# Side-chain swaps in a nanobody against a Streptomyces protein

The target is a peptidoglycan binding-like domain-containing protein from Streptomyces.

Target sequence: MNPCDDYAAVETAAGTVWLPVCSGTDTTCELRWEHQGPEHKSPAALALQVSLNQCYNQGLTEDGYFGPVTEAALKRVQAQIGAFVDGVYGPFTRDAMLHAGTWGDERIRYNGPGGT

Starting nanobody, numbered sequentially rather than by an antibody scheme: QVQLVESGGGLVQAGGSLRLSCAASGRTSSIVEVGWFRQAPGKERESVAAITRRTGRTHYADSVKGRFTISRDNSKNTVYLQMNSLKPEDTAVYYCAAIDARGSGPRLGYQYWGQGTQVTVSS

Folding the sequences together gives this model.
């Protein structure tokens, strides 16, 4: 699976959301600490941090660095939403969690590329 | 790479109507959402309404719900804001703005902005 390396605004039936992506606008990617390195800022990690904060009150610094604090927050959210608790953002966690919308403080579920 | 041009502003009496247009040109195929914003003298710029390009889903600020309607004509790359029952407090410069799919990102808002069009509502 390709690493998420960027973000995009993605239109869903419920509204527009900011999602981690790869290869332009492909939402089928994964994000984990080992891909980012401690010194590399990632637009994909930024989008994840914003969603974790806005939708799940994780209190992260929104700096784009996927490190141990962000991984721990993702694990807490995975446990809360019933996903596999591995600290890895992938398609299953993507579809199980809410994401930050582009309007106000919206929290919107993305149900995959073919979702309704 | 995307240019937005507003039109339709002007002077109108309270209770009147205006229709604003936002014409997009350039590399418009990646635009996912267009919004209207306004800034009155001495106030911060505020969001007014937004519409998604593909599905046409709309959002409105509470202060304009029931009075303003946003719509789109994708064949013309144009978004409209119909403003009815105008009040003096609607007086502002109105801007259209667009989110590109590859935009500036979460929390950073809209990437492309028009020049603004003045709307003045007299009592």
């Amino acid at each position: 699976m390709n690493p998420c390396d960027d973000y995009a605004a993605v239109e869903t039936a419920a509204g527009t959301v900011w999602l981690p992506v790869c290869s332009g606008t492909d939402t089928t990617c994964e994000l984990r600490w080992e891909h980012q390195g401690p010194e590399h800022k990632s637009p994909a990690a930024l989008a994840l941090q914003v969603s974790l904060n806005q939708c799940y009150n994780q209190g992260l610094t929104e700096d784009g660095y996927f490190g141990p604090v962000t991984e721990a927050a993702l694990k807490r959210v995975q446990a809360q939403i019933g996903a596999f608790v591995d600290g890895v953002y992938g398609p299953f966690t993507r579809d199980a969690m809410l994401h930050a919308g582009t309007w106000g403080d919206e929290r919107i579920r993305y149900n995959g590329p073919g979702g309704t | 790479q995307v240019q937005l041009v507003e039109s339709g502003g002007g002077l109108v009496q309270a209770g009147g109507s205006l229709r604003l247009s936002c014409a997009a040109s350039g590399r418009t195929s990646s635009i996912v959402e267009v919004g209207w914003f306004r800034q009155a003298p001495g106030k911060e710029r505020e969001s007014v309404a937004a519409i998604t390009r593909r599905t046409g889903r709309t959002h409105y600020a509470d202060s304009v719900k029931g009075r303003f309607t946003i719509s789109r004509d994708n064949s013309k790359n144009t978004v409209y804001l119909q403003m009815n029952s105008l009040k003096p407090e609607d007086t502002a410069v109105y801007y259209c703005a667009a989110i590109d799919a590859r935009g500036s990102g979460p929390r950073l808002g809209y990437q492309y902005w028009g020049q603004g069009t003045q709307v003045t509502v007299s009592s």

Every structure and outcome here is a computer prediction, untested by experiment.

## I99N and R102Y

The first candidate changes the binder's CDR3 loop, where I99 rests against target W18 and T102, and R102 forms a salt bridge with target D6. What is the net effect of I99N and R102Y on binding?

A predicted loss, and the candidate cannot be placed reliably on the target. Giving up a hydrophobic contact or a charge pair could each be costly, but the two effects cannot be separated. The starting nanobody remains the working design.

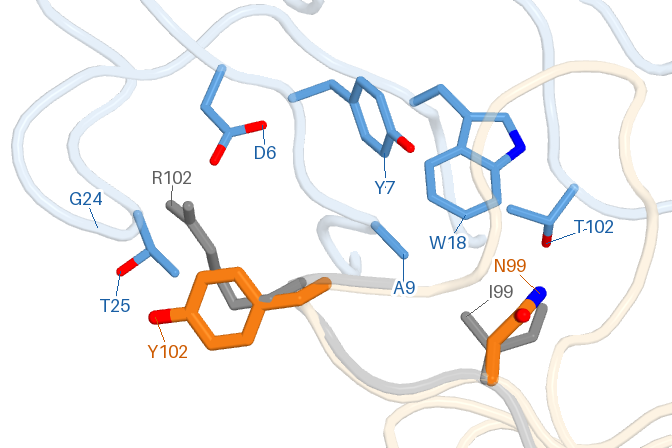
I99N and R102Y near target D6, W18 and T102, with old side chains in gray, new ones in orange and target residues in blue. Dashes in these pictures mark polar contacts in a single prediction; the discussion ignores those that don't recur across predictions.

## P106M

Binder P106, also in CDR3, lies against target Y7, W18, A47 and V50. Is the nanobody a worse binder after P106M?

No, it is predicted to bind far better. Methionine reaches target S42, P43 and L46. Binder G103 and R107 gain backbone hydrogen bonds to target Y7, and binder L108 settles against that tyrosine, while R107 leaves target V50 and its salt bridge with E62. Removing the rigid proline probably lets the loop refit. P106M joins the working design.

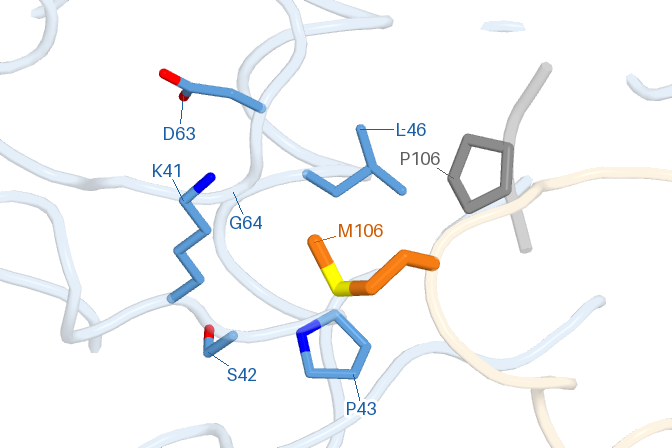
P106M near target S42, P43 and L46, with the old binder laid onto the new pose.

## A50Y

In CDR2, the binder's small A50 sits against target W103. Does A50Y improve the design?

It appears not; predicted binding is far worse. Tyrosine still touches W103, so the contacts alone don't explain the drop. There may be too little room for a ring. Alanine stays.

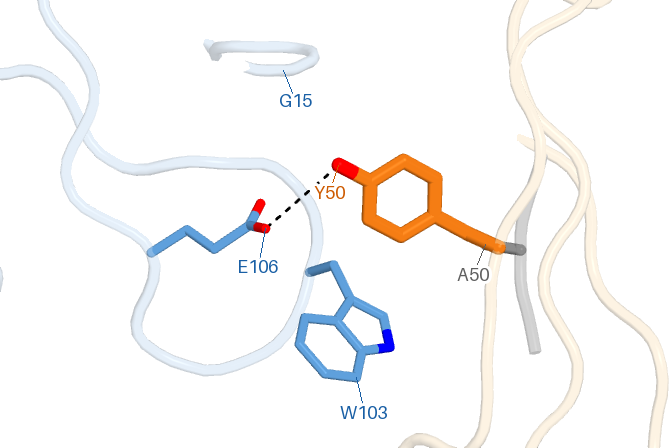
A50Y beside target G15, W103 and E106.

## A101W

Binder A101 in CDR3 makes a backbone-to-backbone hydrogen bond with A9, in a target strand. What does A101W do to binding overall?

It brings a large predicted loss. Tryptophan meets target G24 and T25, but the bond to A9 is gone. Its bulk likely pushes the two backbones apart, and the swap is dropped.

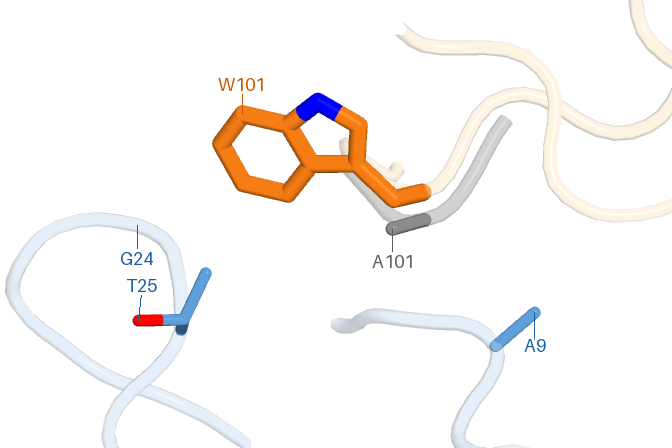
A101W with target A9, G24 and T25.

## L108E

The binder's L108 in CDR3 nestles among target Y7, W18, L46, A47 and V50, a hydrophobic patch where strands meet a helix. Is binding weaker after L108E?

Yes, it is predicted to be far weaker, and no dependable pose emerges. Burying a charged carboxylate among these side chains would probably cost it its water with little in return. Leucine stays.

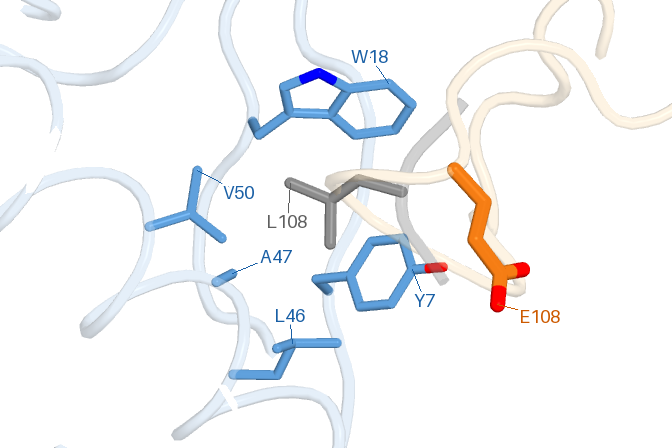
L108E among target Y7, W18, L46, A47 and V50, with the variant laid onto the earlier design's pose.

## R53G

Binder R53 in CDR2 only grazes target E11. Is the nanobody improved by R53G?

It appears not; predicted binding hardly changes. Glycine makes no lasting contact. Binder R54 gains a salt bridge with E11, while binder R57 loses its hydrogen bond to the backbone of target A14. The R53 side chain seems dispensable, but the working design stays as it is.

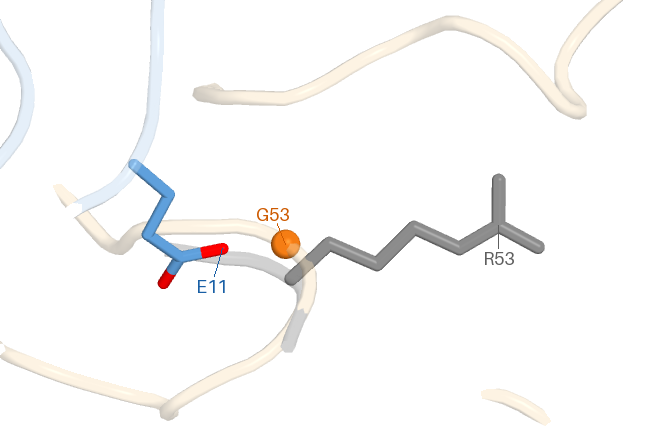
R53G next to target E11.

## T52L

The binder's T52, in CDR2, leans on target E11 and hydrogen-bonds to it. What is the net effect of T52L?

Essentially none is predicted. Leucine cannot make that hydrogen bond, but it touches both E11 and target G15, which may compensate. The swap is not carried forward.

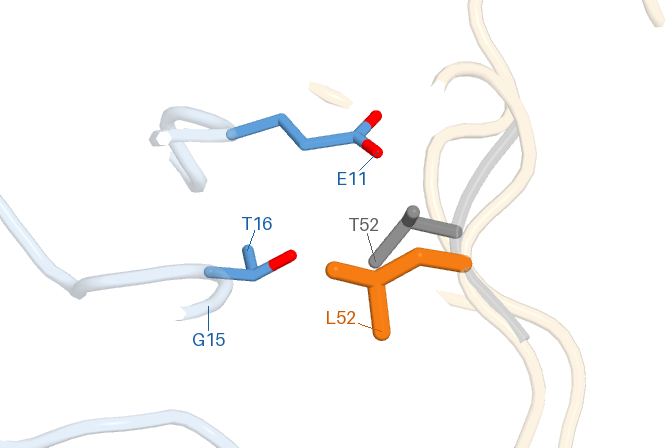
T52L with target E11, G15 and T16.

## R54P

Binder R54 in CDR2 lies against target E11 and bonds to it through its own backbone. Does R54P make a worse binder?

Yes, binding is expected to weaken. Proline merely brushes E11, and other binder residues slip: T52 no longer presses on E11, and E33 and R57 lose hydrogen bonds to target T16 and A14, respectively. Proline has no backbone NH to donate and probably distorts the loop too. Arginine stays.

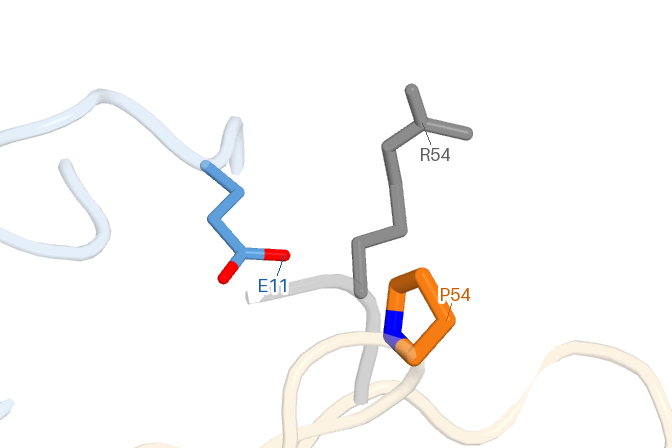
R54P next to target E11.

## T52Y

This candidate returns to binder T52 and its hydrogen bond with target E11. Does T52Y improve things?

It appears not; predicted binding worsens. Tyrosine lies against target G15 and T16 instead of E11, and binder E33 loses its hydrogen bond to T16. Leucine was tolerated without bonding to E11, so the ring's bulk is the likelier problem. Threonine stays.

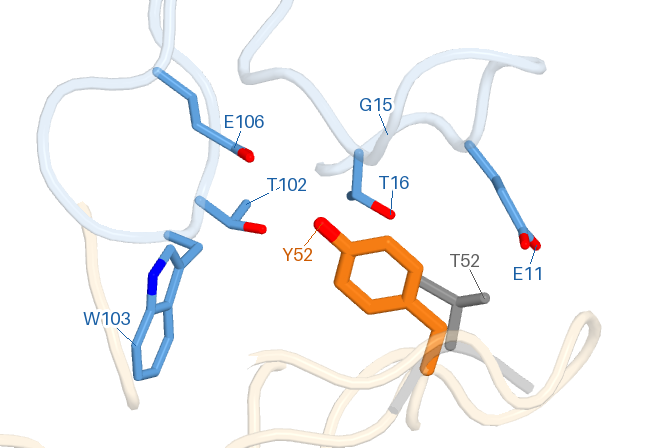
T52Y near target E11, G15 and T16.

## D100V

Binder D100 in CDR3 has only a glancing contact with target A9. Where does D100V leave binding on balance?

With a predicted gain. Valine is just as peripheral, but binder R102 adds a salt bridge with target D5 and presses against D6, and binder R54 pairs with target E11. Binder G105 loses a backbone hydrogen bond to target Y7. The benefit looks indirect, perhaps from a reshaped loop or less negative charge near an acidic stretch of target. D100V joins the working design.

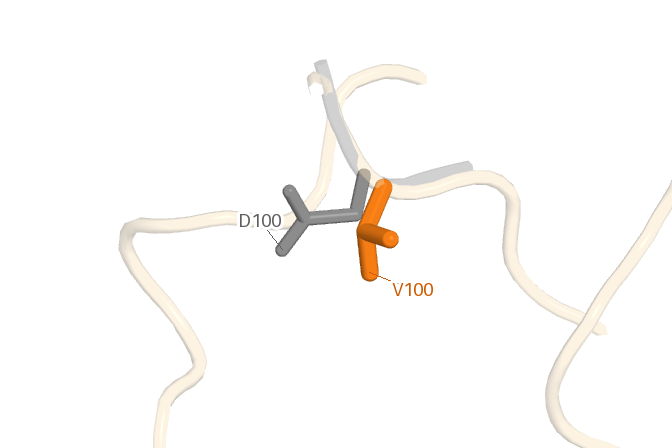
D100V, with no target residue close enough to be drawn.

## R57G and R107P

Binder R57 in CDR2 covers target A14 and G15 and hydrogen-bonds to the A14 backbone. In CDR3, R107 uses its own backbone to bond with target Y7. Is the binder worse after R57G and R107P?

Yes, far worse in the prediction. Glycine lets go of the target, while proline keeps the bond to Y7. Binder R102 loses its links to target D5 and the G24 backbone, and binder S104 its bond to Y7, though binder H59 gains a hydrogen bond to target E106. Either the missing arginine contacts or a stiffer CDR3 could be responsible. Neither swap is kept.

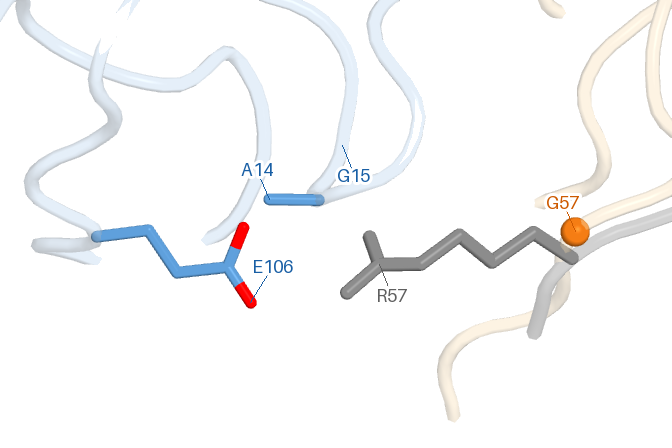
R57G near target A14, G15 and E106.

## A101G

Binder A101 still pairs its backbone with that of target A9. Does A101G make a better binder?

It appears not; the predicted result is about the same. Glycine preserves the hydrogen bond that tryptophan lost, suggesting that this position needs mainly to stay small. Alanine remains.

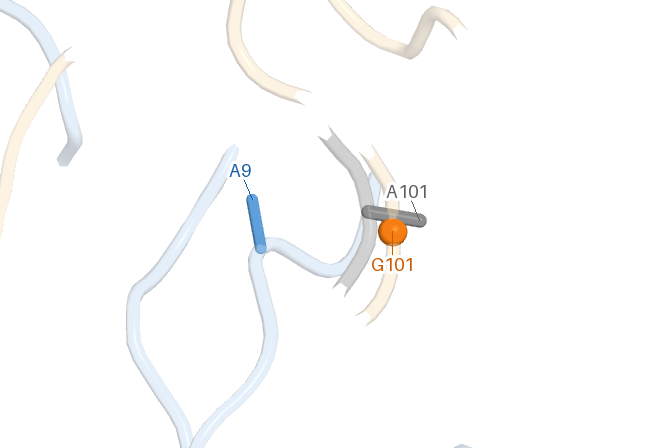
A101G opposite target A9.

## L108P

In the working design, binder L108 contacts target Y7, W18, A47 and V50. What is the net effect of L108P?

A predicted loss. Proline stays on the patch, trading V50 for L46, but binder G103 and S104 lose their backbone bonds to Y7 and M106 leaves target S42. New contacts form (binder V32 with target A9, M106 with Y7, R107 with E62), yet apparently don't make up for it. Proline probably bends the loop away from its preferred fit, and it is not kept.

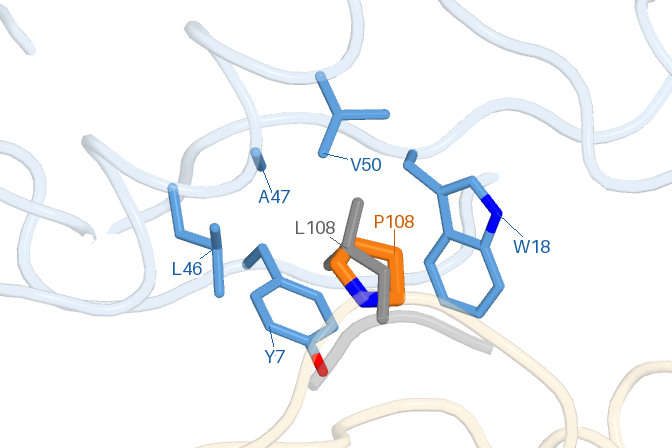
L108P among target Y7, W18, L46, A47 and V50.

## Q111F

The binder's Q111, near the end of CDR3, just skims target W18. Does the nanobody bind less well after Q111F?

Yes, according to the prediction. Phenylalanine makes only a faint contact with target Y7, and the contacts offer no clear reason for the decline. The swap is set aside.

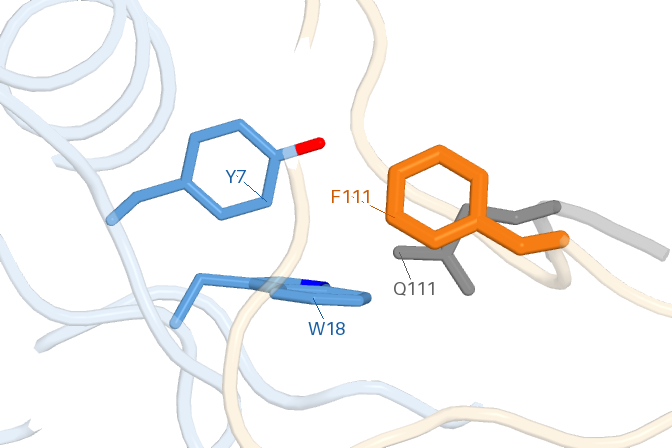
Q111F near target Y7 and W18.

## T55Y and Q111E

Binder T55 in CDR2 hydrogen-bonds to target E11, while Q111 sits at the fringe of target W18. Is the design improved by T55Y and Q111E?

It appears so; predicted binding is better. Y55 bonds to E11 through its backbone and spreads over target E11, T12 and A13. Binder E111 has no persistent contact. Binder R53 gains a backbone bond to E11, R54 trades its salt bridge there for close packing, and G103 loses its bond to target Y7.

The ring's wider coverage is a plausible explanation, but neither swap is tested alone, so neither can claim the gain. Both enter the working design.

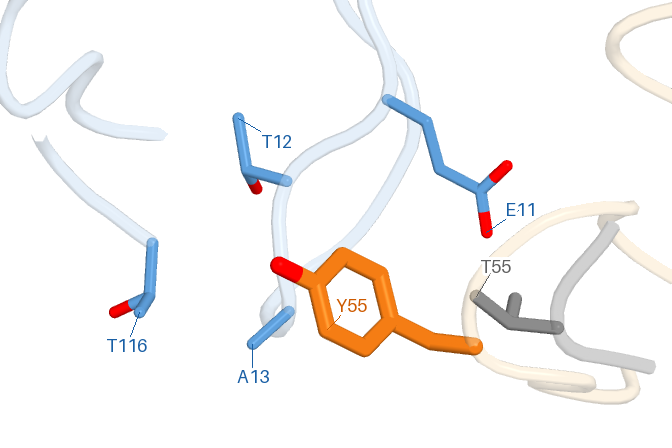
T55Y alongside target E11, T12 and A13.

## L108F

Binder L108 now rests on target Y7, W18 and V50. What does L108F do to binding overall?

It gives a predicted loss, even though phenylalanine also reaches target L46 and A47, and binder V32 now touches target E11. Touching more does not always mean fitting better. Taken with the glutamate and proline results, this suggests the patch favors leucine's shape as well as its hydrophobicity. Leucine stays.

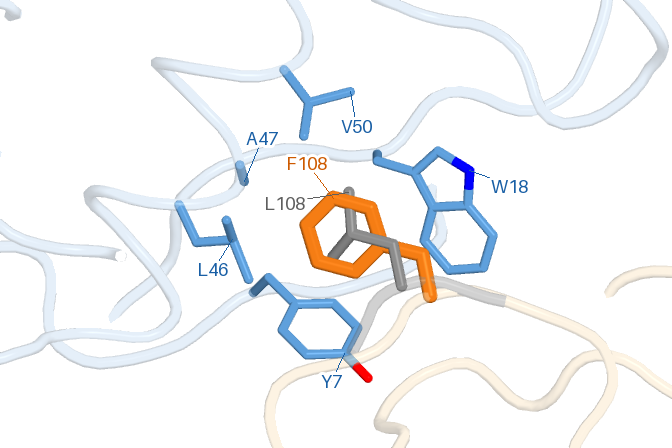
L108F among target Y7, W18, L46, A47 and V50.

## E33D

In CDR1, binder E33 hydrogen-bonds to target T16 and T102. Is the nanobody a worse binder after E33D?

No, it is predicted to bind about the same. Aspartate keeps those bonds and sits against T16, as does binder V32. A carboxylate of either length seems to serve, and glutamate remains.

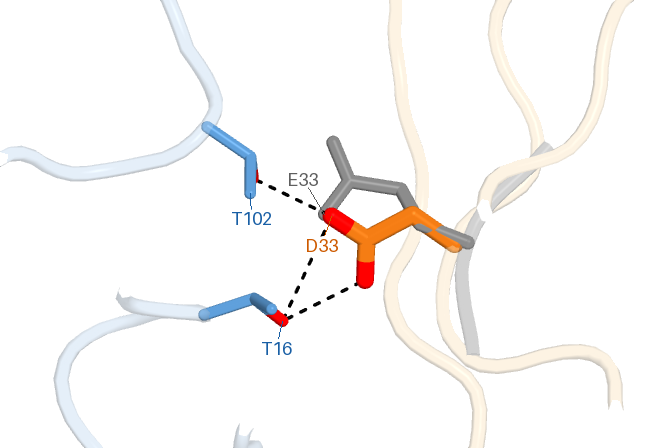
E33D with target T16 and T102.

## What this target wants from a binder

The best design overall carries T55Y, D100V, P106M and Q111E. It has a confidently modelled interface and is predicted to bind far better than the starting nanobody.

Final sequence: QVQLVESGGGLVQAGGSLRLSCAASGRTSSIVEVGWFRQAPGKERESVAAITRRYGRTHYADSVKGRFTISRDNSKNTVYLQMNSLKPEDTAVYYCAAIVARGSGMRLGYEYWGQGTQVTVSS

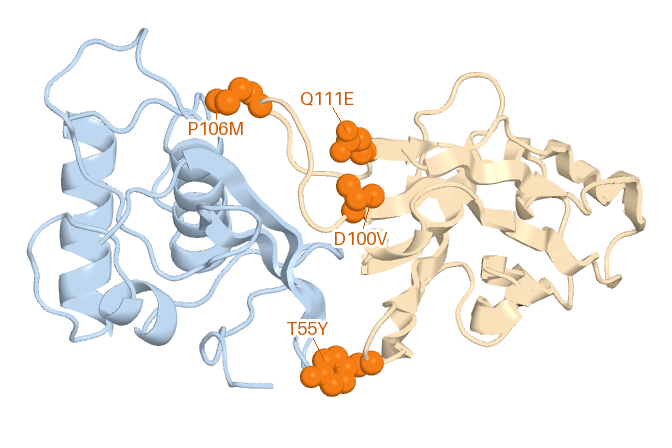
The whole final complex, with the target in pale blue, the binder in pale orange and side chains that differ from the start as orange spheres.

The predictions favor a CDR3 that combines hydrophobic contact with backbone hydrogen bonds. Binder M106 reaches target S42, P43 and L46, leucine suits position 108 against target Y7, W18 and V50, and I99 covers target W18 and T102. Position 101 should be small so its backbone can pair with target A9, while the backbones of binder S104 and R107 hold target Y7. Binder R102 supplies a positive charge for target D5 and D6, and valine is preferred to aspartate at 100.

In CDR2, the favored design gathers around target E11, with threonine or leucine at 52 and backbone bonds from positions 53 to 55. Binder Y55 extends over target T12 and A13, and R57 holds the A14 backbone, though these residues, like I99 and R102, are only swapped in pairs. Binder S47, the small A50 and H59 meet target W103, and either acidic residue at 33 serves target T16 and T102.

The predictions argue against bulky rings at binder positions 50, 52, 101, 108 and 111, proline at 54, 106 or 108, and a negative charge at 108 in the hydrophobic patch.